The target was a protein of the antibiotic biosynthesis monooxygenase family from Pseudomonadota, possibly a single domain of it. The site considered here spans helices, loops and strand in the latter half of its chain.

Target sequence: MIYEIAVLPVHKDKISEFRQAFGDVVPLLTRAGGYRGHVLAKGIETPEIFNLIVQWRSLDDHTPGFEASDDHARFMSGIQEYFSGEPTVYHLEGDNTGWRDYRRGKSGATVLRAHDGEGSANSNAGFL

The starting design was a 64-residue minibinder: MSAFKRTVLEELDRFGPPFAQYAARYLRALVLAGKLTEEEAEEIIDAPERRDNPRFREAWREER

Structure prediction before any mutation:
Amino acid sequence: MIYEIAVLPVHKDKISEFRQAFGDVVPLLTRAGGYRGHVLAKGIETPEIFNLIVQWRSLDDHTPGFEASDDHARFMSGIQEYFSGEPTVYHLEGDNTGWRDYRRGKSGATVLRAHDGEGSANSNAGFL
Amino acid sequence: MSAFKRTVLEELDRFGPPFAQYAARYLRALVLAGKLTEEEAEEIIDAPERRDNPRFREAWREER
Repeated sequence: MIYEIAVLPVHKDKISEFRQAFGDVVPLLTRAGGYRGHVLAKGIETPEIFNLIVQWRSLDDHTPGFEASDDHARFMSGIQEYFSGEPTVYHLEGDNTGWRDYRRGKSGATVLRAHDGEGSANSNAGFL
Repeated sequence: MSAFKRTVLEELDRFGPPFAQYAARYLRALVLAGKLTEEEAEEIIDAPERRDNPRFREAWREER
């Protein structure tokens, strides 16, 4: 599994506008071949610095795949005016070794995936 | 110059000098996808509009 990390410095007075603009162009990202999911994370210590975290099936799906596409150019043109400096992009290869899928736990996934172990002591599974 | 190269130039003009790393990544992705040659990408990086900003050439080397 490949993770793209894009560090996006945003003008401090344009944070709300950036979040709206990102929402407008996000379908261009989510329809990309090999796209698996994303989080747009606003910094807590530095609220003007966002981290866009994208999970890709493979590195090639992001670069050159998405990055060379017309959709990527349109995606960037919708948000780049809000950047206060250059984005930094890098990639990680990793496994999901500790994350829970809370959405699947609510939508009928097995209780075991929503909780650590399927013991009789964990009777609240499926309601959180 | 092909219509596609003109489109690439228009996108780079919109980014300006502070976003040299993005331009280099974009051009590198286009070369890897077979949409530009290395020589065409270098012509774009070295264009007169960008010649006085060393960050474009530096970013191009970093993204190879």

All structures and effects on binding were computed with a model, and none was measured. Each design was made from, and compared with, the best one so far, called the template. The first template was the starting design, which the model could not place reliably on the target.

## Design 1: positions 17 and 35

P17Y+K35W put large aromatic side chains in place of two binder loop residues, Pro17 and Lys35, neither with known contacts. The binder bearing them was predicted to underperform the template. Its placement remained uncertain, so contacts offered no explanation.

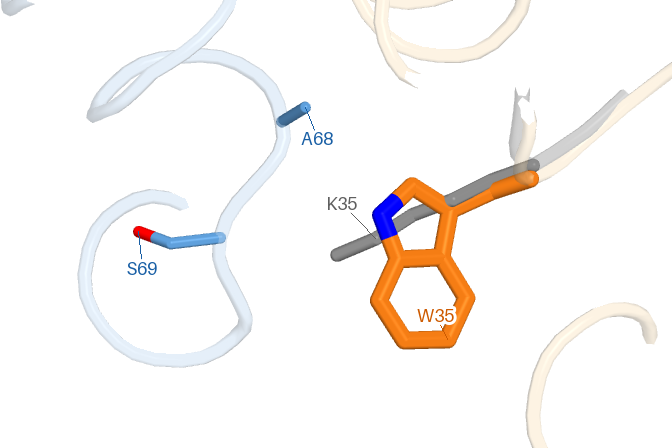
K35W near target Ala68 and Ser69, with the old side chain in gray, the new one in orange and target residues in blue. Here and below, any dashes link polar atoms that lie close in one sampled model; the text goes by what most predictions agree on, which may be fewer bonds.

## Design 2: positions 19 and 22

F19M+Y22E removed the binder's aromatic rings at Phe19, in a loop, and Tyr22, in helix 2, both still without assignable partners. Against the target, this variant was predicted to perform worse than the template. No dependable complex emerged, although losing flat nonpolar surface was a possible cause.

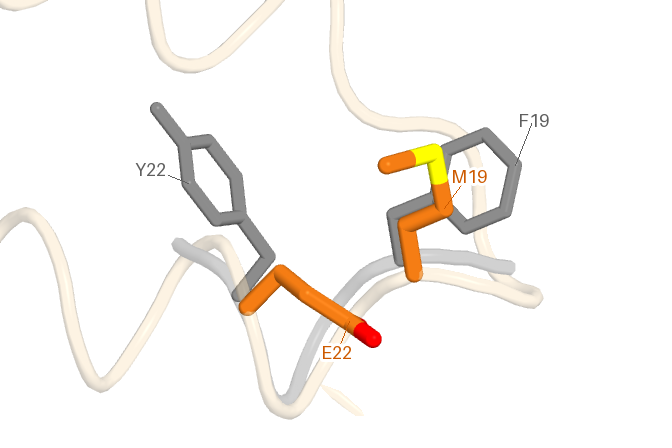
F19M+Y22E, with no target residue near enough to be drawn.

## Design 3: positions 21 and 30

Q21H+L30F introduced rings at Gln21 and Leu30 of binder helix 2, whose contacts were unknown. When the variant was set against the template, its predicted binding was about the same. It had no convincing placement either, and the template was kept.

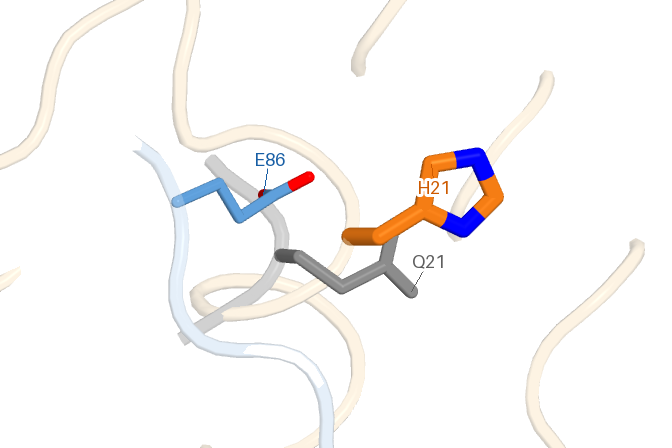
Q21H near target Glu86.

## Design 4: positions 15 and 22

F15L+Y22L replaced the binder's Phe15, in helix 1, and Tyr22 with smaller aliphatic residues, again without known contacts to go on. Predicted binding went down. The complex stayed unresolved, but keeping both positions hydrophobic had apparently not been enough.

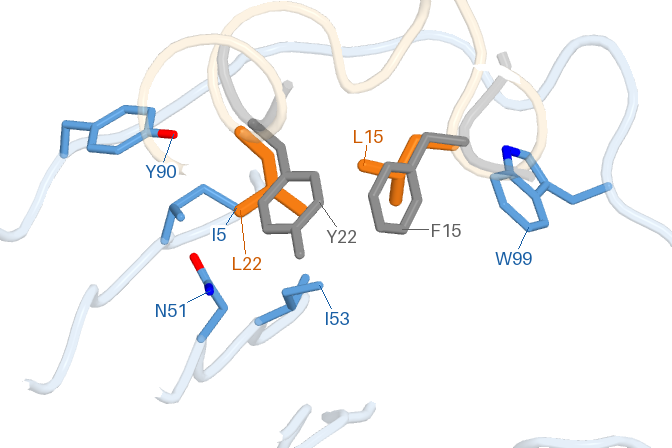
F15L+Y22L, with target Ile5, Asn51, Ile53, Tyr90 and Trp99.

## Design 5: positions 14 and 21

R14T+Q21R in effect moved a positive charge from binder helix 1 to helix 2. Neither Arg14 nor Gln21 had an established partner. The binder bearing this pair was predicted to perform like the template. It too lacked a clear position on the target and was set aside.

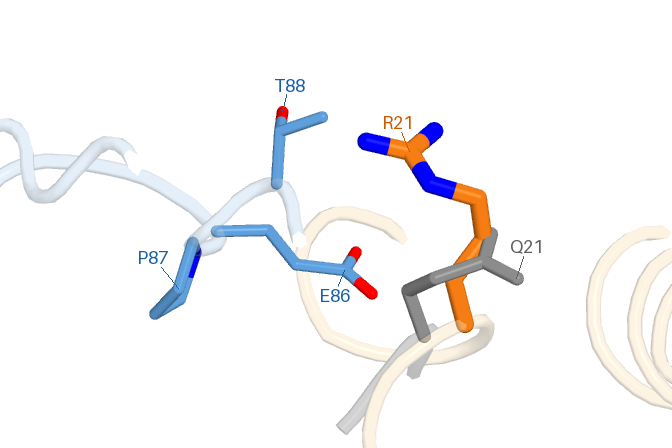
Q21R near target Glu86, Pro87 and Thr88.

## Design 6: positions 19 and 25

F19L+R25M removed the ring of binder Phe19 and the charge of Arg25 in helix 2, both with undetermined contacts. This variant performed worse than the template in the prediction. With no trustworthy complex, the loss could not be traced to an interaction.

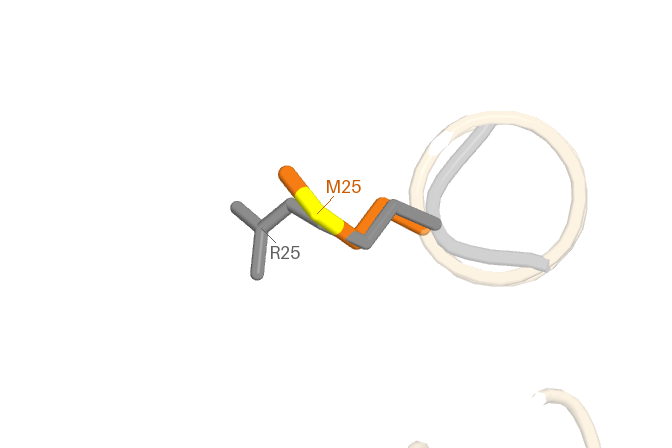
R25M, with no target residue within drawing range.

## Design 7: positions 20 and 32

A20P+L32R changed Ala20, at the start of binder helix 2, and Leu32, near its end. Neither had defined contacts. Set against the template, the variant showed superior predicted binding and became the new template.

The model now placed the binder with confidence. Pro20 grazed target Glu86, and Arg32 rested against target Pro64. Proline is well suited to the first turn of a helix and may have steadied it, while arginine offered a long side chain with a polar tip. Either could have produced the gain.

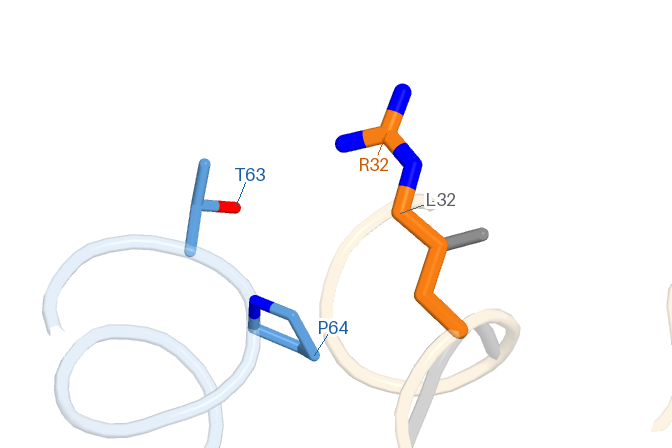
L32R beside target Thr63 and Pro64.

## Design 8: positions 15 and 19

F15L+F19V shrank two binder phenylalanines. Phe15 had lain against target Ala73, Met76 and Gln80, and Phe19 against target Phe83, Gly85 and Glu86. Predicted binding went down sharply, and the binder lost its defined placement. The smaller side chains probably could not cover this patch together, though their separate costs were unknown.

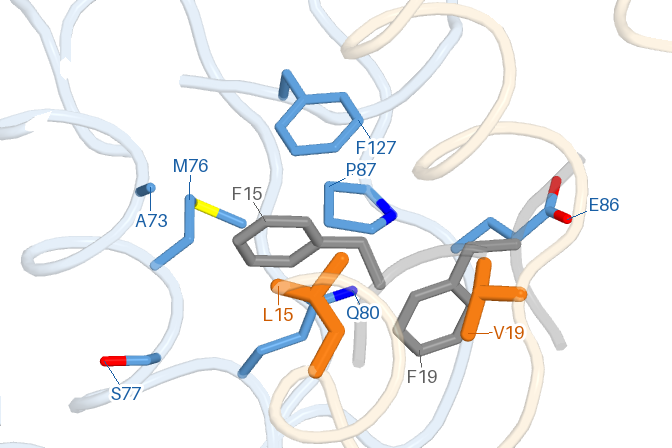
F15L+F19V, with target Ala73, Met76, Gln80, Glu86 and Pro87.

## Design 9: positions 25 and 30

R25E+L30A altered binder Arg25, which formed a salt bridge with target Glu67 and touched Val89, and binder Leu30, which leaned on target Ala68. The binder bearing these substitutions was predicted to underperform the template by far. No reliable complex remained. Glutamate would be expected to repel Glu67, and alanine may have been too short to reach Ala68.

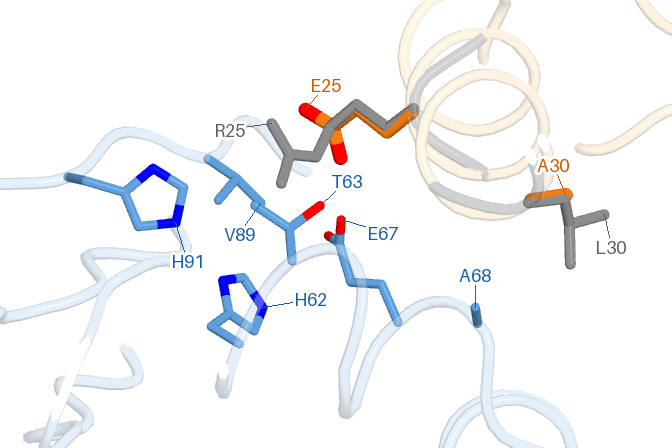
R25E+L30A, with target Thr63, Glu67, Ala68 and Val89.

## Design 10: positions 21 and 26

Q21F+Y26R changed two residues of binder helix 2. Gln21 had lain against target Glu86 and hydrogen-bonded to it through the binder's backbone, while Tyr26 only brushed target Glu67. Against the target, the variant was predicted to perform far better than the template, which it replaced.

Phe21 kept both interactions with Glu86, as a backbone bond needs no particular side chain. Arg26 formed hydrogen bonds to the backbone of target Glu67, Ala68 and Ser69. A guanidinium group can donate to several carbonyl oxygens at once, making Arg26 a plausible source of the gain, although it was never tested without Phe21.

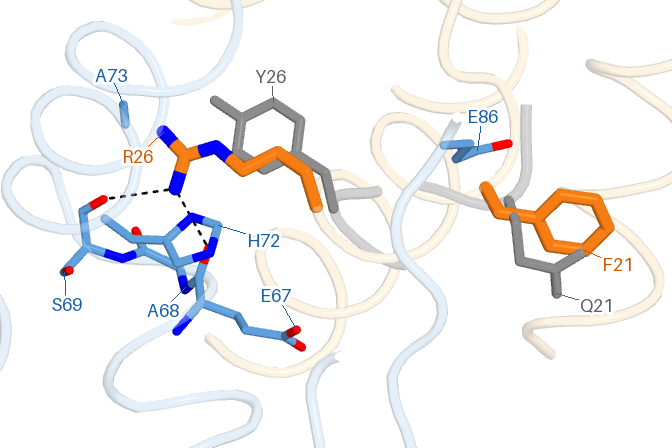
Q21F+Y26R, with target Glu67, Ala68, Ser69 and Glu86.

## Design 11: positions 19 and 33

F19E+A33L made binder Phe19 acidic and enlarged Ala33 in helix 2. Phe19 had covered target Phe83, Gly85, Glu86 and Pro87, whereas Ala33 just reached target Pro64 and Ala68. Compared with the template, predicted binding was far inferior, and the placement became uncertain. A carboxylate probably suited neither the nonpolar patch nor neighbouring Glu86, and leucine may have added crowding.

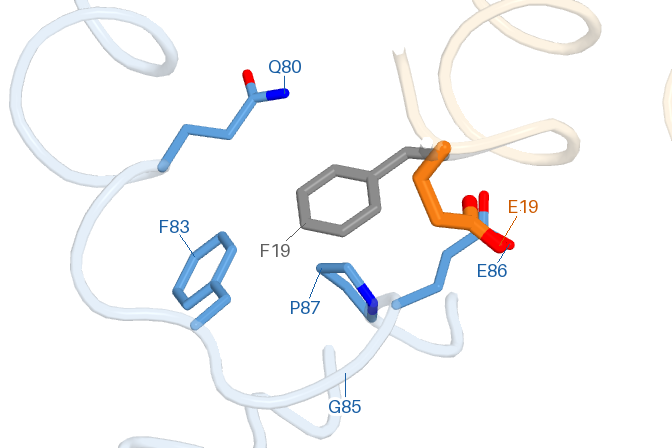
F19E, with target Gln80, Phe83, Gly85, Glu86 and Pro87.

## Design 12: positions 25 and 32

R25A+R32P removed two binder arginines. Arg25 had paired with target Glu67 and touched Val89, while Arg32 hydrogen-bonded to target Thr63 and lay against Pro64. Predicted binding fell steeply, leaving no credible complex. Alanine could not form the salt bridge, and proline this late in a helix may have distorted it. Every design that replaced Arg25 had fared worse, though each carried a second substitution.

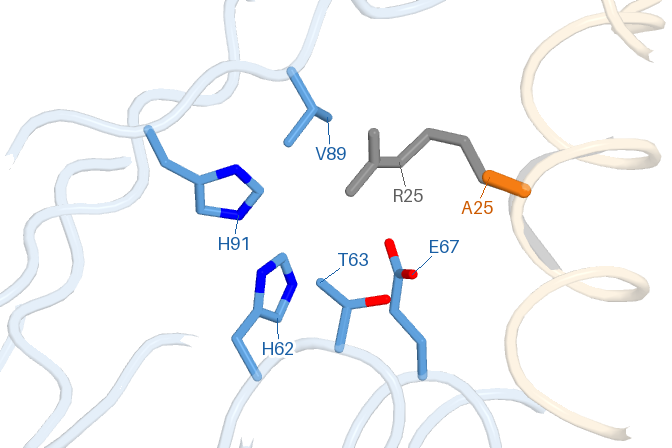
R25A, with target His62, Thr63, Glu67, Val89 and His91.

## Design 13: positions 14 and 33

R14V+A33T introduced β-branched residues at binder Arg14, which had no lasting target contact, and Ala33, which skimmed target Pro64 and Ala68. The binder bearing them was predicted to underperform the template.

Val14 made no steady contact either, Thr33 pressed more fully on Pro64 and Ala68, and binder Arg25 gained close contact with target Glu67. These contacts did not explain the loss. The modest helix propensity of β-branched residues may have contributed.

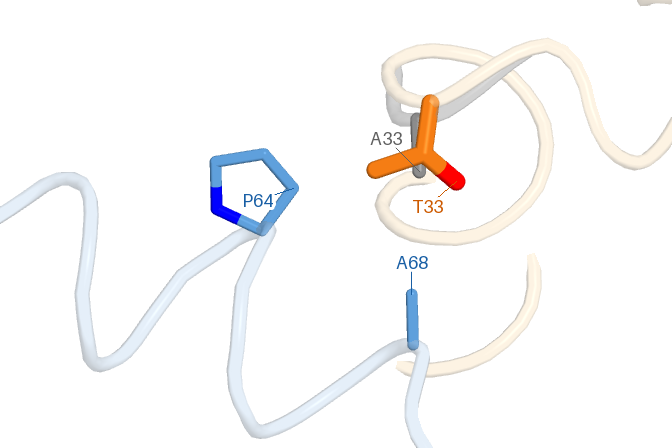
A33T beside target Pro64 and Ala68.

## Design 14: positions 15 and 18

F15L+P18R changed binder Phe15, which now touched only target Gln80, and the loop residue Pro18, which had no stable partner. This variant was predicted to perform far better than the template and took its place.

Leu15 reached target Met76 as well as Gln80. Arg18 hydrogen-bonded to Gln80 and to the backbone of target Gln80 and Phe83. Elsewhere, binder Glu11 met target Ala73, Pro20 settled against Glu86, and Phe19 gained Met76 while giving up Gly85. F15L had also appeared in the unfavorable designs 4 and 8, so its effect probably depended on context. Here Phe19 and Tyr22 were intact, and Arg18 supplied new polar contacts.

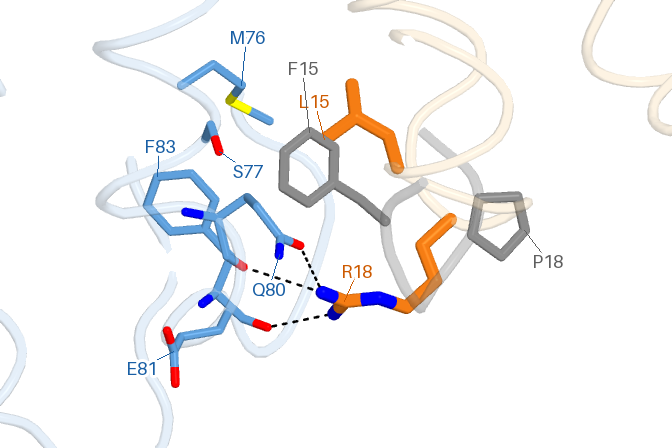
F15L+P18R, with target Met76, Ser77, Gln80, Glu81 and Phe83.

## Design 15: positions 29 and 30

A29V+L30F enlarged adjacent residues of binder helix 2. Ala29 had nestled against target Pro64, Glu67 and Ala68, and Leu30 against Ala68. Set against the template, the variant had far inferior predicted binding.

Both new residues kept those partners, and binder Phe19, Tyr22 and Arg26 gained contacts with target Gly85, Pro87 and His72, respectively. However, binder Glu11 lost target Ala73, Leu15 lost Met76, and Arg18 lost its bond to the Gln80 backbone. The extra bulk may have tilted the binder. L30F had appeared in the neutral design 3, but that template had no defined interface to disturb.

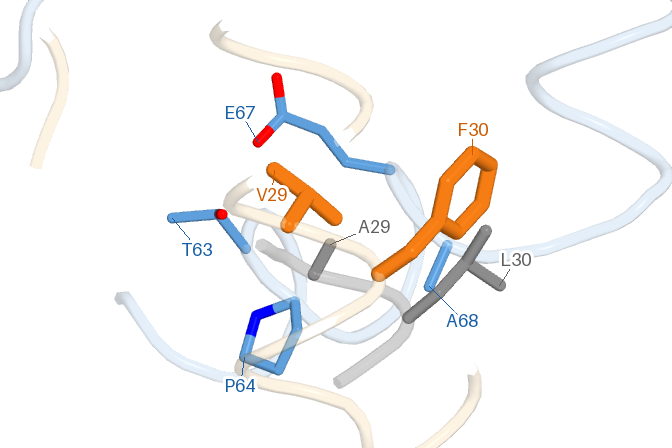
A29V+L30F, with target Thr63, Pro64, Glu67 and Ala68.

## Design 16: positions 19 and 26

F19L+R26W replaced binder Phe19, which spanned target Met76, Gln80, Phe83, Glu86 and Pro87, and binder Arg26, which bonded to the target backbone from Glu67 to Ser69. Predicted binding dropped markedly.

Leu19 retained only Glu86, and Trp26 bonded only to the Glu67 backbone. Binder Ala33 gained target Pro64, but Glu11, Leu15 and Pro20 lost their hold on target Ala73, Met76 and Glu86, respectively. Leucine probably lacked the ring's breadth, and tryptophan's lone NH could not replace a guanidinium group.

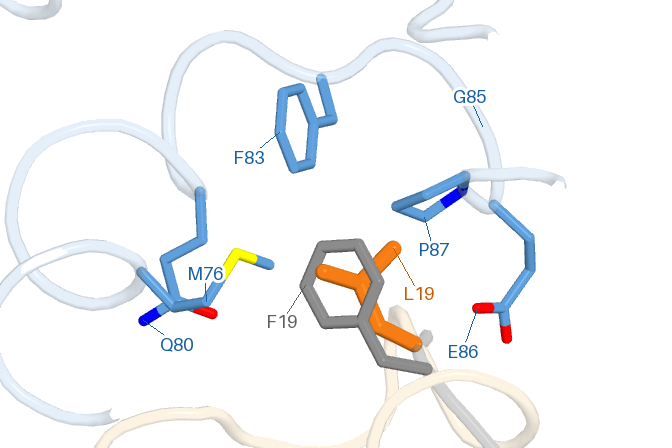
F19L, with target Met76, Gln80, Phe83, Glu86 and Pro87.

## Design 17: positions 15 and 29

L15Y+A29M enlarged binder Leu15, which touched target Met76 and Gln80, and Ala29, which touched target Pro64, Glu67 and Ala68. The binder bearing this pair was predicted to underperform the template by a wide margin.

Tyr15 kept only Gln80. Met29 added target Thr63, to which binder Arg25 also hydrogen-bonded. Meanwhile, binder Glu11 lost target Ala73, Phe19 lost Met76, and Arg18 lost the Gln80 backbone. The resemblance to design 15 suggested that bulk at position 29 displaced the binder, although Tyr15 may have shared responsibility.

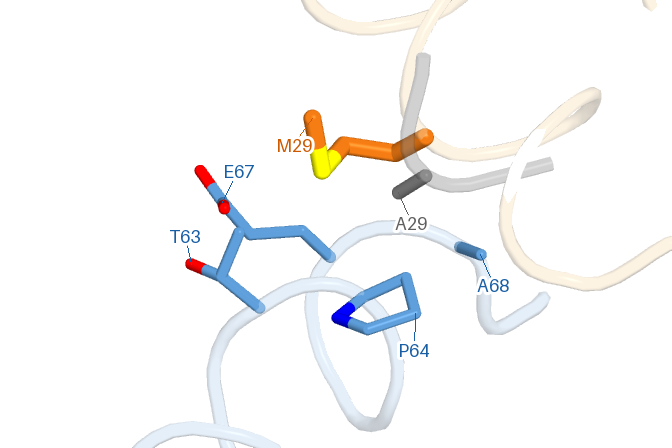
A29M, with target Thr63, Pro64, Glu67 and Ala68.

## The best design and what the target favored

Design 14 was the best overall. It carried F15L+P18R+A20P+Q21F+Y26R+L32R, had a confidently modelled interface, and was predicted to bind far better than the starting design.

Final sequence: MSAFKRTVLEELDRLGPRFPFYAARRLRALVRAGKLTEEEAEEIIDAPERRDNPRFREAWREER

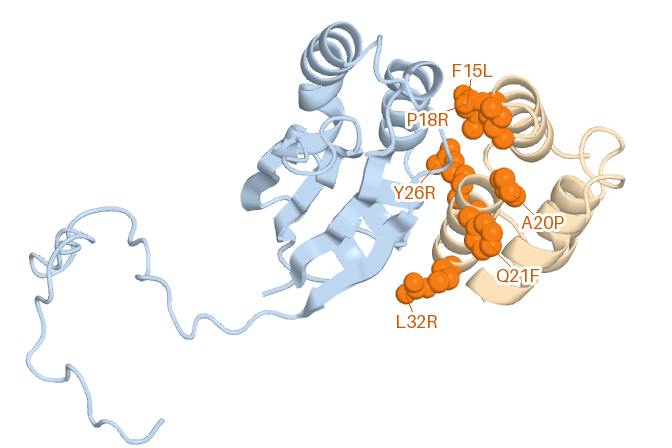
The final complex, with the target in pale blue, the binder in pale orange and side chains differing from the start as orange spheres.

Because substitutions always came in pairs, preferences at single positions were inferences. Along the target surface from Met76 to Pro87, the predictions favored a broad aromatic ring at binder position 19, with leucine at 15 and arginine at 18 to bond with the target backbone. Binder Pro20, Phe21 and Tyr22 gathered around target Glu86, the latter two using backbone hydrogen bonds. Tyr22 also hydrogen-bonded to target His72 and lay against Met76.

From target Asp60 to Ser69, the predictions favored long, positively charged hydrogen-bond donors. Binder Arg25 paired with Glu67, Arg26 held the backbone from Glu67 to Ser69, Arg32 paired with Asp60 and bonded to the Thr63 backbone, and Lys35 reached the Ala68 backbone. Facing target Pro64 and Ala68, the preferred binder residues were alanine at 29 and 33 and leucine at 30.

The predictions argued against losing the rings at binder positions 19 and 22, placing acids near target Glu67 or Glu86, giving up the arginines at 25, 26 and 32, and adding bulk where helix 2 already lay close to the target.